Interviewer: What surface does the binder cover?

Designer: A mostly helical patch on an EthD domain-containing protein from Bacillales, mixing charged, polar and hydrophobic side chains. Every structure here, and every gain, loss or tie, is a computational estimate rather than a measurement.

Interviewer: The target sequence is MAKMVIMYEEPKDKEKFDEHYFNVHVPLGRNIPNIIKDSVHRVVGSQNTQLNLYLITILEFENMEKLQKAFASPEAKLAEEDGQNFFQYLEKPPIISIID

The starting antibody Fv, numbered sequentially along each chain, is VH: EVQLQESGPSLVKPSQTLSLTCSVTGDSITSSFWSWIRKFPGNKLEYMGYILSSGSTLYHPSLKSRISITRDTSKNQYYLQLNSVTTEDTATYYCARGSLDYWGQGTSVTVSS VL: DIVLTQSPATLSVTPGDSVSLSCRASQSVRKLLHWYQQKSHESPRLLIKYATQLHSGIPSRFSGSGSGTDFTLSINSVETEDFGMYFCQQIYDIDFTFGGGTKLEIK

Predicted starting complex, target first:
């Protein structure tokens, strides 16, 4: 099992971020191969952090090899390039972690 | 207040190109993404496609071969071109912001010889 | 393509009645579903976002529920201005399909 965890801090424009993220970015991300499960979570609270976390996306893969192949794909490149369309609504880029 | 207004011909002949303009006030077209939707006789809505803040587009698969969405950021306008129209393209055409929270008033287009 | 089936096609009610309109998706769209109202001679109006979130400026008598494949728009005590067409739309897949609509009309 391998997961990619993508964490967004509170956008400077929440309404436009949500609009783009859910209508454009999430569907593009869903085209990335080998995803077993994708989920998007609103952050309702955080402790012991200076991060103002807003939204967390989790992508699950069978294993690390499948994750690496997925993010080498043209579909992943399109999803990454879509960042240029909604990063204008963010204060900071997302924090990306890979976990087992 | 965001306002959208469609403009263009109300009558187009079969095999011609339908060209529509959406004029936007109250928001910059580079600060969101923008859509075209049409409503056929009989109240059926169809999402046609969008143009992103980057200028990249996405089109409904059934229209992909004949649709083009473009923009002019200096005029704060975006455009629909639909090539090779038939009577089946007779509809009311709407422009709308993003998740369709703001709509234009619509423009009726008849495709007839 | 994700197909959205709205039922009933027409719903006849008296002002003051409470009603529920159904939208069923051919596959799960999670909560990525919006509801719109279109009155005669008007453009569509966004009512409910993401299955359950009331859009700004929409009266609280409107509410949405559901997740996955089955969604409901509820109108608590229908008012005369509520008559018209109601559409659901999925934003899960990139074709952003609409349902066929439900006409809410006076009995």
């Amino acid at each position: 099992m391998a997961k990619m965890v993508i964490m967004y801090e509170e956008p400077k424009d929440k309404e436009k971020f949500d609009e783009h993220y859910f209508n454009v970015h999430v569907p593009l991300g869903r085209n990335i191969p080998n995803i077993i499960k994708d989920s998007v979570h609103r952050v309702v609270g955080s402790q012991n952090t200076q991060l103002n976390l807003y939204l967390i996306t989790i992508l699950e893969f069978e294993n690390m090899e499948k994750l690496q192949k997925a993010f080498a794909s043209p579909e992943a490149k399109l999803a990454e390039e879509d960042g240029q369309n909604f990063f204008q609504y963010l204060e900071k880029p997302p924090i990306i972690s890979i976990i087992d | 207040e965001v306002q959208l207004q469609e403009s263009g011909p109300s009558l187009v002949k079969p095999s011609q190109t339908l060209s529509l303009t959406c004029s936007v006030t109250g928001d910059s077209i580079t600060s969101s993404f923008w859509s075209w939707i049409r409503k056929f006789p009989g109240n059926k809505l169809e999402y046609m496609g969008y143009i992103l803040s980057s200028g990249s587009t996405l089109y409904h698969p059934s229209l992909k071969s004949r649709i083009s969405i473009t923009r002019d950021t200096s005029k704060n306008q975006y455009y629909l071109q639909l090539n090779s129209v038939t009577t089946e393209d007779t509809a009311t055409y709407y422009c709308a912001r993003g998740s369709l929270d703001y709509w234009g008033q619509g423009t009726s287009v008849t495709v007839s010889s | 393509d994700i197909v959205l089936t709205q039922s009933p096609a027409t719903l006849s009610v008296t002002p003051g009645d409470s009603v529920s309109l159904s939208c069923r998706a051919s596959q799960s769209v999670r909560k990525l579903l919006h509801w719109y109202q279109q009155k005669s001679h008007e453009s569509p109006r966004l009512l409910i976002k993401y299955a359950t979130q009331l859009h700004s400026g929409i009266p609280s008598r409107f509410s949405g529920s559901g997740s996955g494949t089955d969604f409901t728009l509820s109108i608590n005590s229908v008012e005369t201005e509520d008559f018209g067409m109601y559409f659901c739309q999925q934003i899960y897949d990139i074709d952003f399909t609409f349902g066929g609509g439900t006409k809410l009309e006076i009995k």

How do they meet?

Designer: The heavy chain covers target Lys16, Glu19 to Val24 and a stretch around Asn85. The light chain reaches target Phe22, Asn23, Pro27, Arg30 and Asp38. Each mutant is built on and compared with the template, the best design so far.

Interviewer: What about heavy serine 31 to glycine with heavy serine 99 to histidine?

Designer: Predicted binding is sharply reduced. In the template, Ser31 hydrogen-bonds to target Lys16 and Tyr89, and the Ser99 backbone to target Glu19. The mutant has no reliable pose, and either replacement could be responsible.

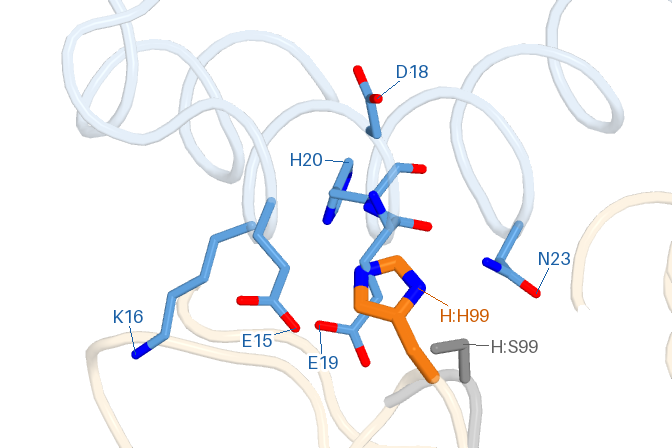
Heavy serine 99 to histidine, overlaid on the earlier pose near target Glu19 and Asn23, with the old side chain gray, the new orange and target residues blue. The close-ups each come from a single predicted structure, whose polar contacts are dashed; the text follows the consensus of the predictions, so the two can differ.

Interviewer: And heavy serine 99 to glycine?

Designer: It outperforms in silico and becomes the template. This CDR-H3 position gives up its bond to target Glu19 and only grazes Glu19 and Asn23. Perhaps the loop benefits from extra room or flexibility.

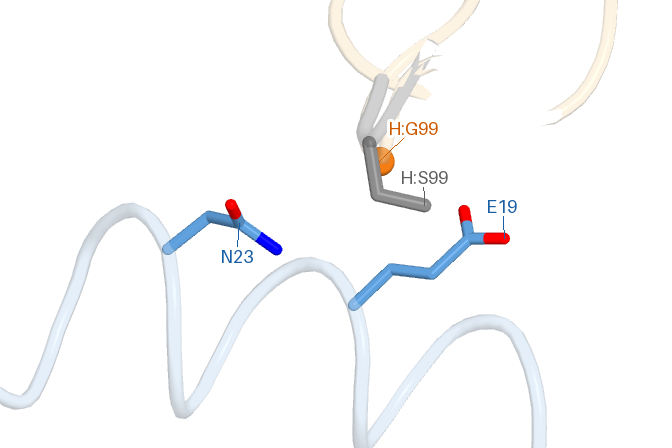
Heavy serine 99 to glycine, with target Glu19 and Asn23.

Interviewer: Light tyrosine 50 to isoleucine?

Designer: Predicted binding is essentially unchanged, so tyrosine stays. Isoleucine still rests against target Phe22 but cannot hydrogen-bond to the target Asp18 backbone. A new bond from light His34 to target Asn23 may compensate.

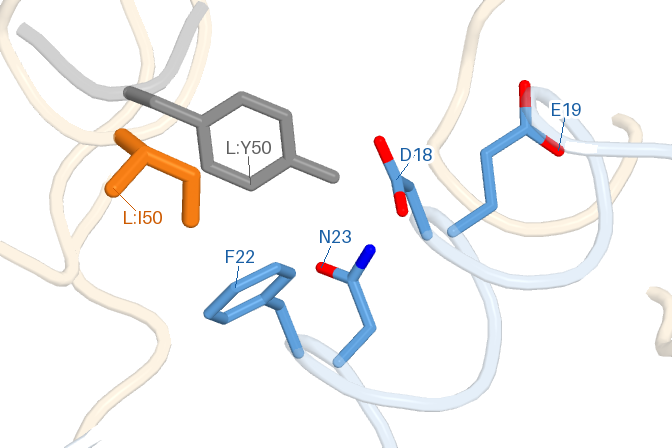
Light tyrosine 50 to isoleucine, with target Asp18, Phe22 and Asn23.

Interviewer: What does heavy serine 31 to proline do?

Designer: It is predicted to diminish binding greatly, and no dependable pose emerges. Serine holds target Lys16 through both side chain and backbone, and Tyr89 through its backbone. Proline lacks the hydroxyl and constrains the backbone, which probably disrupts this part of CDR-H1.

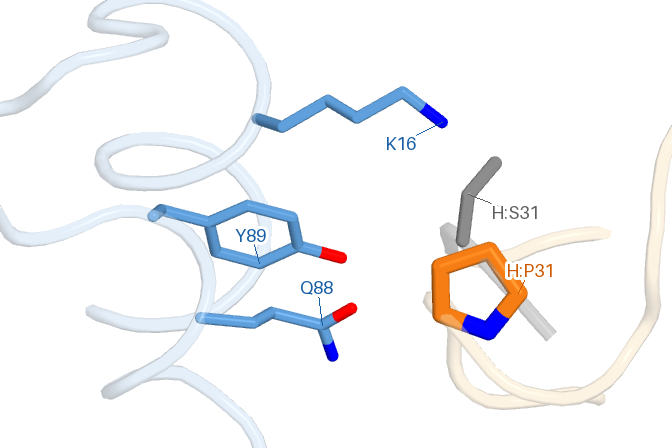
Heavy serine 31 to proline, with target Lys16, Gln88 and Tyr89.

Interviewer: Heavy glycine 99 to alanine, together with light tyrosine 92 to serine?

Designer: The pair underperforms badly in silico, with no trustworthy placement. Tyr92 lies against target Arg30 and bonds to it through the backbone. Losing that ring may hurt, as may adding a methyl at heavy 99.

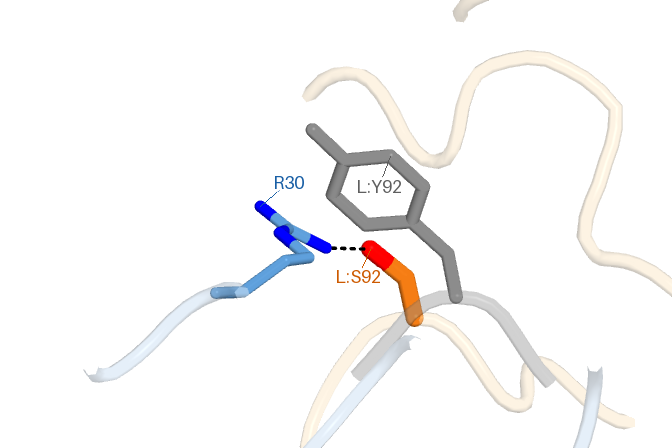
Light tyrosine 92 to serine, with target Arg30.

Interviewer: Heavy glycine 98 to alanine and light tyrosine 50 to phenylalanine?

Designer: This mutant is predicted to bind far more weakly, and its pose is uncertain. Gly98 has no stable target contact in the template. Phenylalanine lacks the hydroxyl available to target Asp18, but so does the tolerated isoleucine. That casts suspicion on alanine distorting CDR-H3, without proving it.

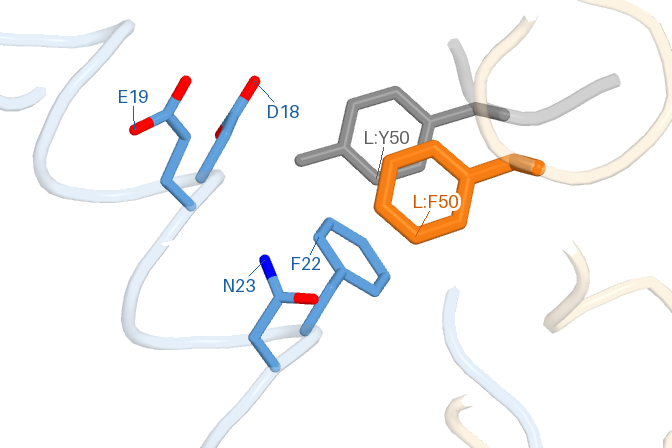
Light tyrosine 50 to phenylalanine, with target Asp18 and Phe22.

Interviewer: How about heavy aspartate 101 to tyrosine with light isoleucine 94 to leucine?

Designer: Predicted binding is improved, and both enter the template. Aspartate sits near the like charges of target Glu15 and Glu19. Tyrosine nestles against them instead, while heavy Arg97 gains salt bridges to both and contact with target Lys16. Leucine keeps isoleucine's contact with target Pro27. Charge relief is plausible, but this pair cannot apportion the credit.

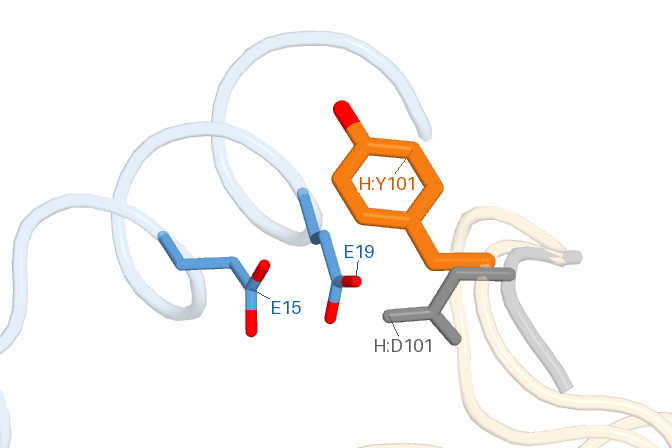
Heavy aspartate 101 to tyrosine, with target Glu15 and Glu19.

Interviewer: Heavy serine 53 to arginine?

Designer: That is predicted to weaken binding. Arginine keeps the contact with target Asn85 and the hydrogen bond to Gln88, and adds a bond to the Gln84 backbone. The contacts don't explain the loss, though confining a long, charged side chain may carry a cost.

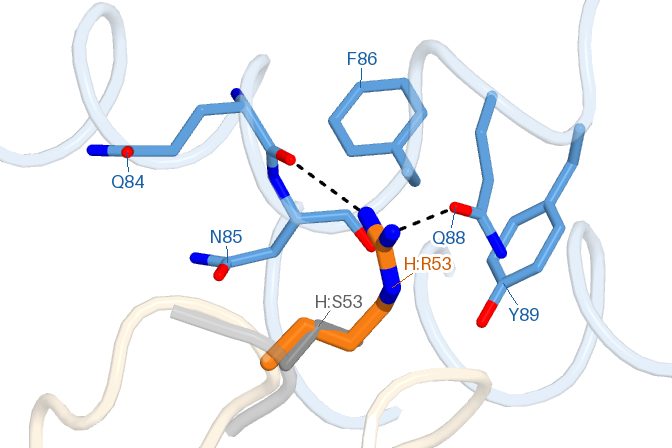
Heavy serine 53 to arginine, with target Gln84, Asn85 and Gln88.

Interviewer: Light arginine 30 to glutamate?

Designer: The reversal leaves predicted binding about level, and arginine stays. Arginine forms a salt bridge with target Asp38 and bonds to its backbone, but sits near target Arg30. Glutamate pairs with that arginine and sits near the aspartate, apparently trading one attraction and repulsion for another.

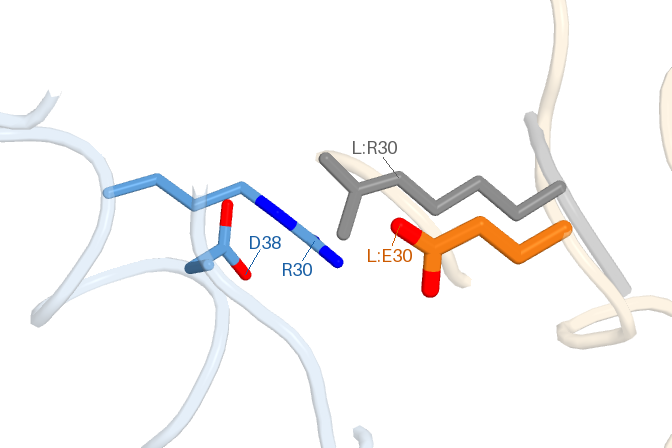
Light arginine 30 to glutamate, with target Arg30 and Asp38.

Interviewer: Heavy phenylalanine 33 to lysine, plus light arginine 30 to glycine?

Designer: Together they are predicted to diminish binding severely, leaving no credible pose. Phe33 fits against target Glu19, His20, Asn23 and Val24, where a flexible, charged lysine may substitute poorly. Glycine also removes the salt bridge to target Asp38, so the cause is unresolved.

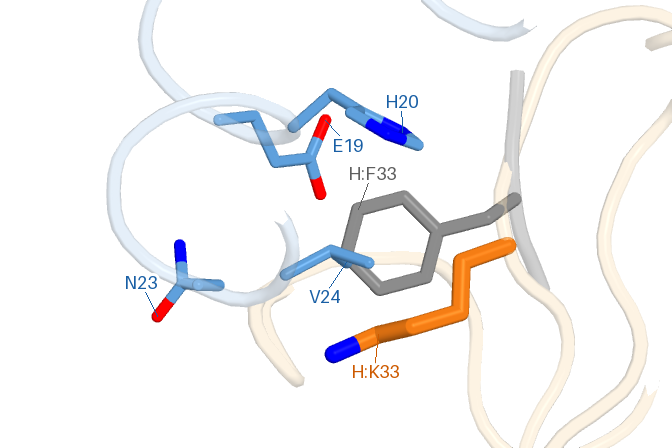
Heavy phenylalanine 33 to lysine, with target Glu19, His20, Asn23 and Val24.

Interviewer: Light aspartate 93 to serine?

Designer: It performs about the same in silico and is not kept. Neither residue holds a steady contact with the target, and a new one between light Ile91 and target Phe22 brings no evident benefit.

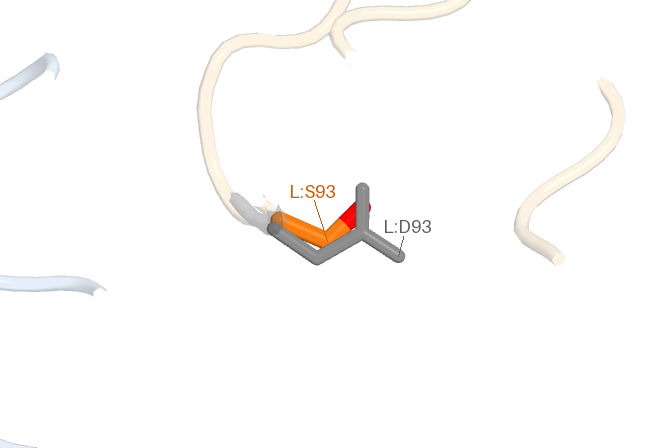
Light aspartate 93 to serine, with no target residue close enough to draw.

Interviewer: Light aspartate 95 to tyrosine with light phenylalanine 96 to valine?

Designer: These are predicted to strengthen binding, and the template takes both. Neither new residue steadily touches the target, and Phe96's contact with target Asn23 disappears. However, heavy Ser53 gains hydrogen bonds to target Asn85, and light Ile91 meets target Phe22. The effect may be indirect, through CDR-L3 shape or how the chains sit together.

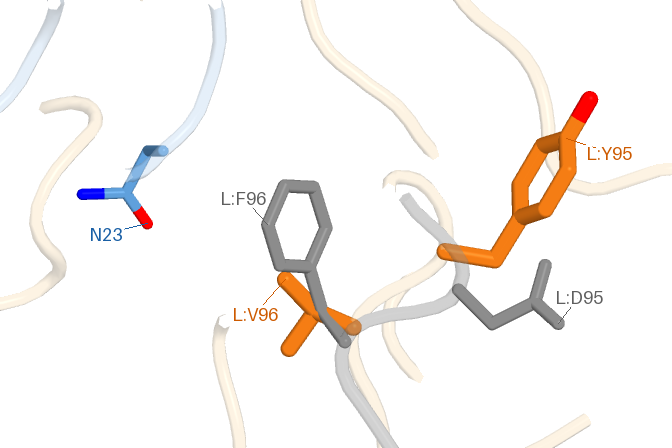
Light aspartate 95 to tyrosine and phenylalanine 96 to valine, with target Asn23.

Interviewer: Heavy phenylalanine 33 to threonine?

Designer: Predicted binding is greatly reduced. Where the ring spans target Glu19, His20, Asn23 and Val24, threonine merely brushes His20. Heavy-chain contacts with target Glu15, Lys16 and Gln88 go too, suggesting that the ring seats its neighbours.

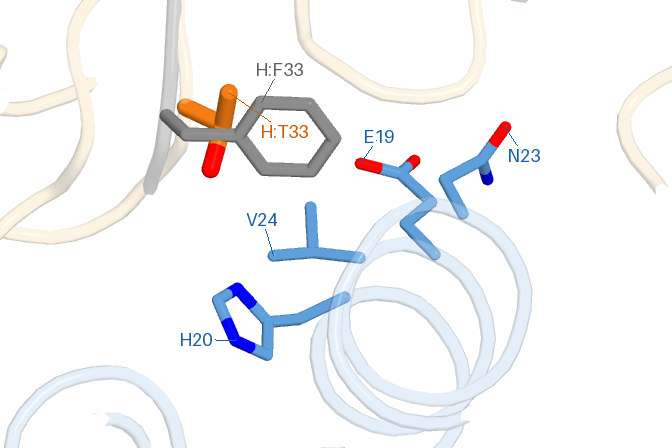
Heavy phenylalanine 33 to threonine, with target Glu19, His20, Asn23 and Val24.

Interviewer: Heavy phenylalanine 33 to glutamine and heavy tyrosine 50 to aspartate?

Designer: The mutant is predicted to bind much more weakly. Glutamine retains only target Val24, and aspartate loses tyrosine's contact with that valine. Heavy-chain contacts with target Glu15, Lys16 and Gln84 also vanish. Polar groups probably cover this hydrophobic spot poorly.

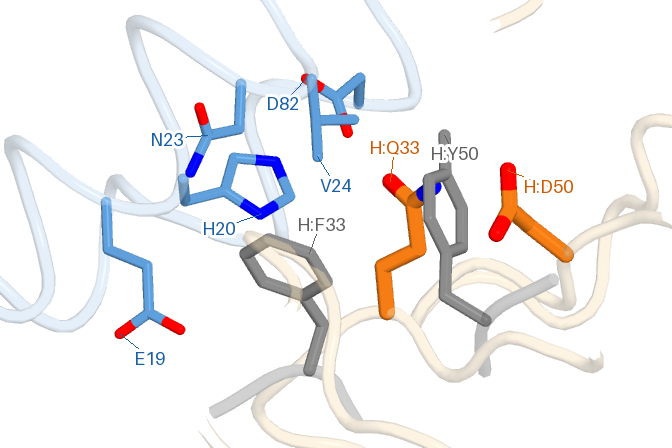
Heavy phenylalanine 33 to glutamine and tyrosine 50 to aspartate, with target His20, Val24 and Asp82.

Interviewer: Heavy glycine 99 to arginine with light tyrosine 50 to methionine?

Designer: They underperform by a wide margin in silico. Arginine presses against target Asn23, which glycine only skims. Methionine preserves the contact with target Phe22, but light Leu32 loses its own. Crowding at heavy 99 would fit the earlier mutants, although every enlargement there comes with another replacement.

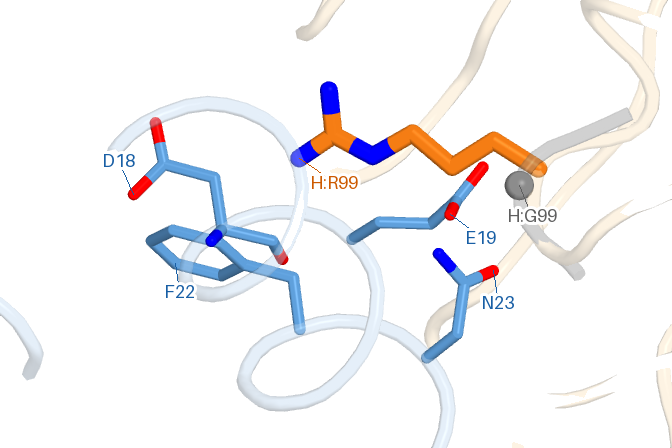
Heavy glycine 99 to arginine, with target Glu19, Phe22 and Asn23.

Interviewer: Heavy aspartate 27 to arginine?

Designer: It is predicted to diminish binding. A salt bridge with target Lys16 becomes a meeting of positive charges, the likely cause. Heavy Ser32 loses Lys16 and heavy Ser53 its bonds to target Asn85, although heavy Gly99 gains a backbone bond to target Glu19.

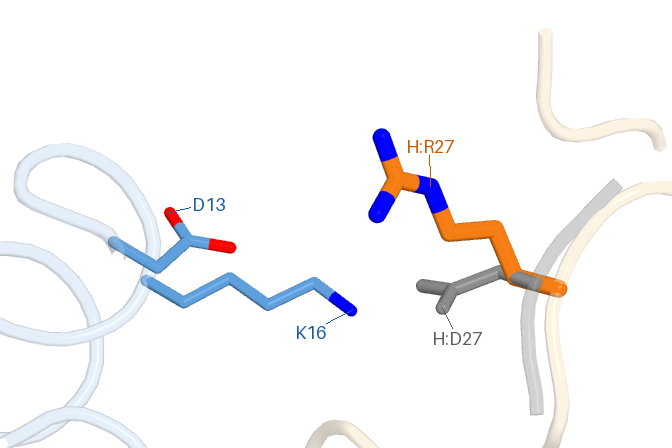
Heavy aspartate 27 to arginine, with target Asp13 and Lys16.

Interviewer: And heavy tyrosine 101 to aspartate?

Designer: Predicted binding is roughly unchanged, so tyrosine remains. Aspartate again faces target Glu15 and Glu19, heavy Arg97 loses its bridge to Glu15, and contacts with target Lys16 fall away. The contacts don't account for the tie, which cautions against crediting tyrosine alone for the earlier gain.

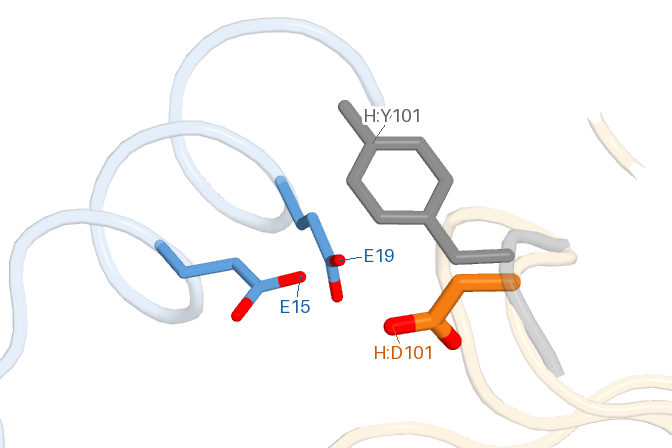
Heavy tyrosine 101 to aspartate, with target Glu15 and Glu19.

Interviewer: Heavy phenylalanine 33 to tryptophan with light tyrosine 92 to leucine?

Designer: This combination is predicted to weaken binding considerably. Tryptophan touches the same target residues as phenylalanine, while leucine stays against target Arg30 but loses the backbone hydrogen bond. Either the larger ring or that lost bond could matter.

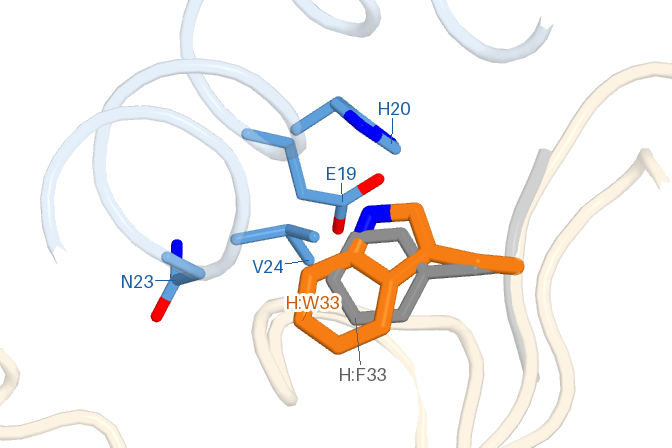
Heavy phenylalanine 33 to tryptophan, with target Glu19, His20, Asn23 and Val24.

Interviewer: Which design comes out best?

Designer: The template carrying heavy Gly99 and Tyr101 with light Leu94, Tyr95 and Val96. It far outperforms the start in silico, with a confidently modelled interface.

Its sequence is VH: EVQLQESGPSLVKPSQTLSLTCSVTGDSITSSFWSWIRKFPGNKLEYMGYILSSGSTLYHPSLKSRISITRDTSKNQYYLQLNSVTTEDTATYYCARGGLYYWGQGTSVTVSS VL: DIVLTQSPATLSVTPGDSVSLSCRASQSVRKLLHWYQQKSHESPRLLIKYATQLHSGIPSRFSGSGSGTDFTLSINSVETEDFGMYFCQQIYDLYVTFGGGTKLEIK

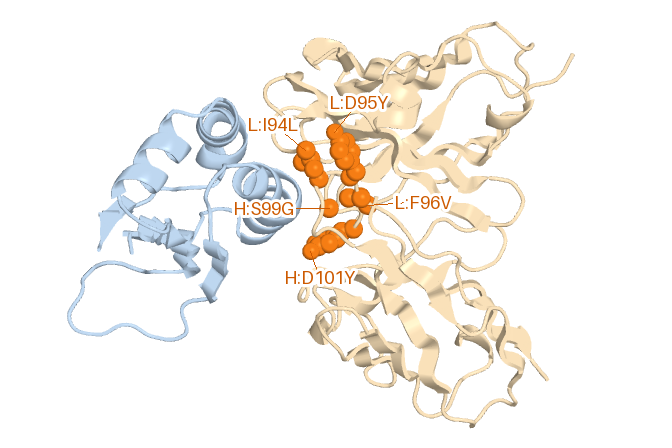
The final complex, with the target pale blue, the binder pale orange and side chains differing from the start as orange spheres.

Interviewer: So what does this target want?

Designer: The predictions favor heavy Phe33 over target Glu19, His20, Asn23 and Val24, with acidic heavy Asp27 and small, polar heavy Ser31 holding target Lys16. They prefer serine at heavy 53 beside target Asn85, and glycine at heavy 99 and possibly 98. The best model also pairs heavy Arg97 with target Glu15 and Glu19, sets light Tyr92 against target Arg30, and covers target Phe22 and Pro27 with hydrophobic light-chain residues. Light 30 accepts either charge, and light 93 and heavy 101 show some latitude. The predictions argue against arginine at heavy 27 or 53, proline at heavy 31, small or polar replacements at heavy 33 and, less certainly, bulk at heavy 99 or losing the ring at light 92.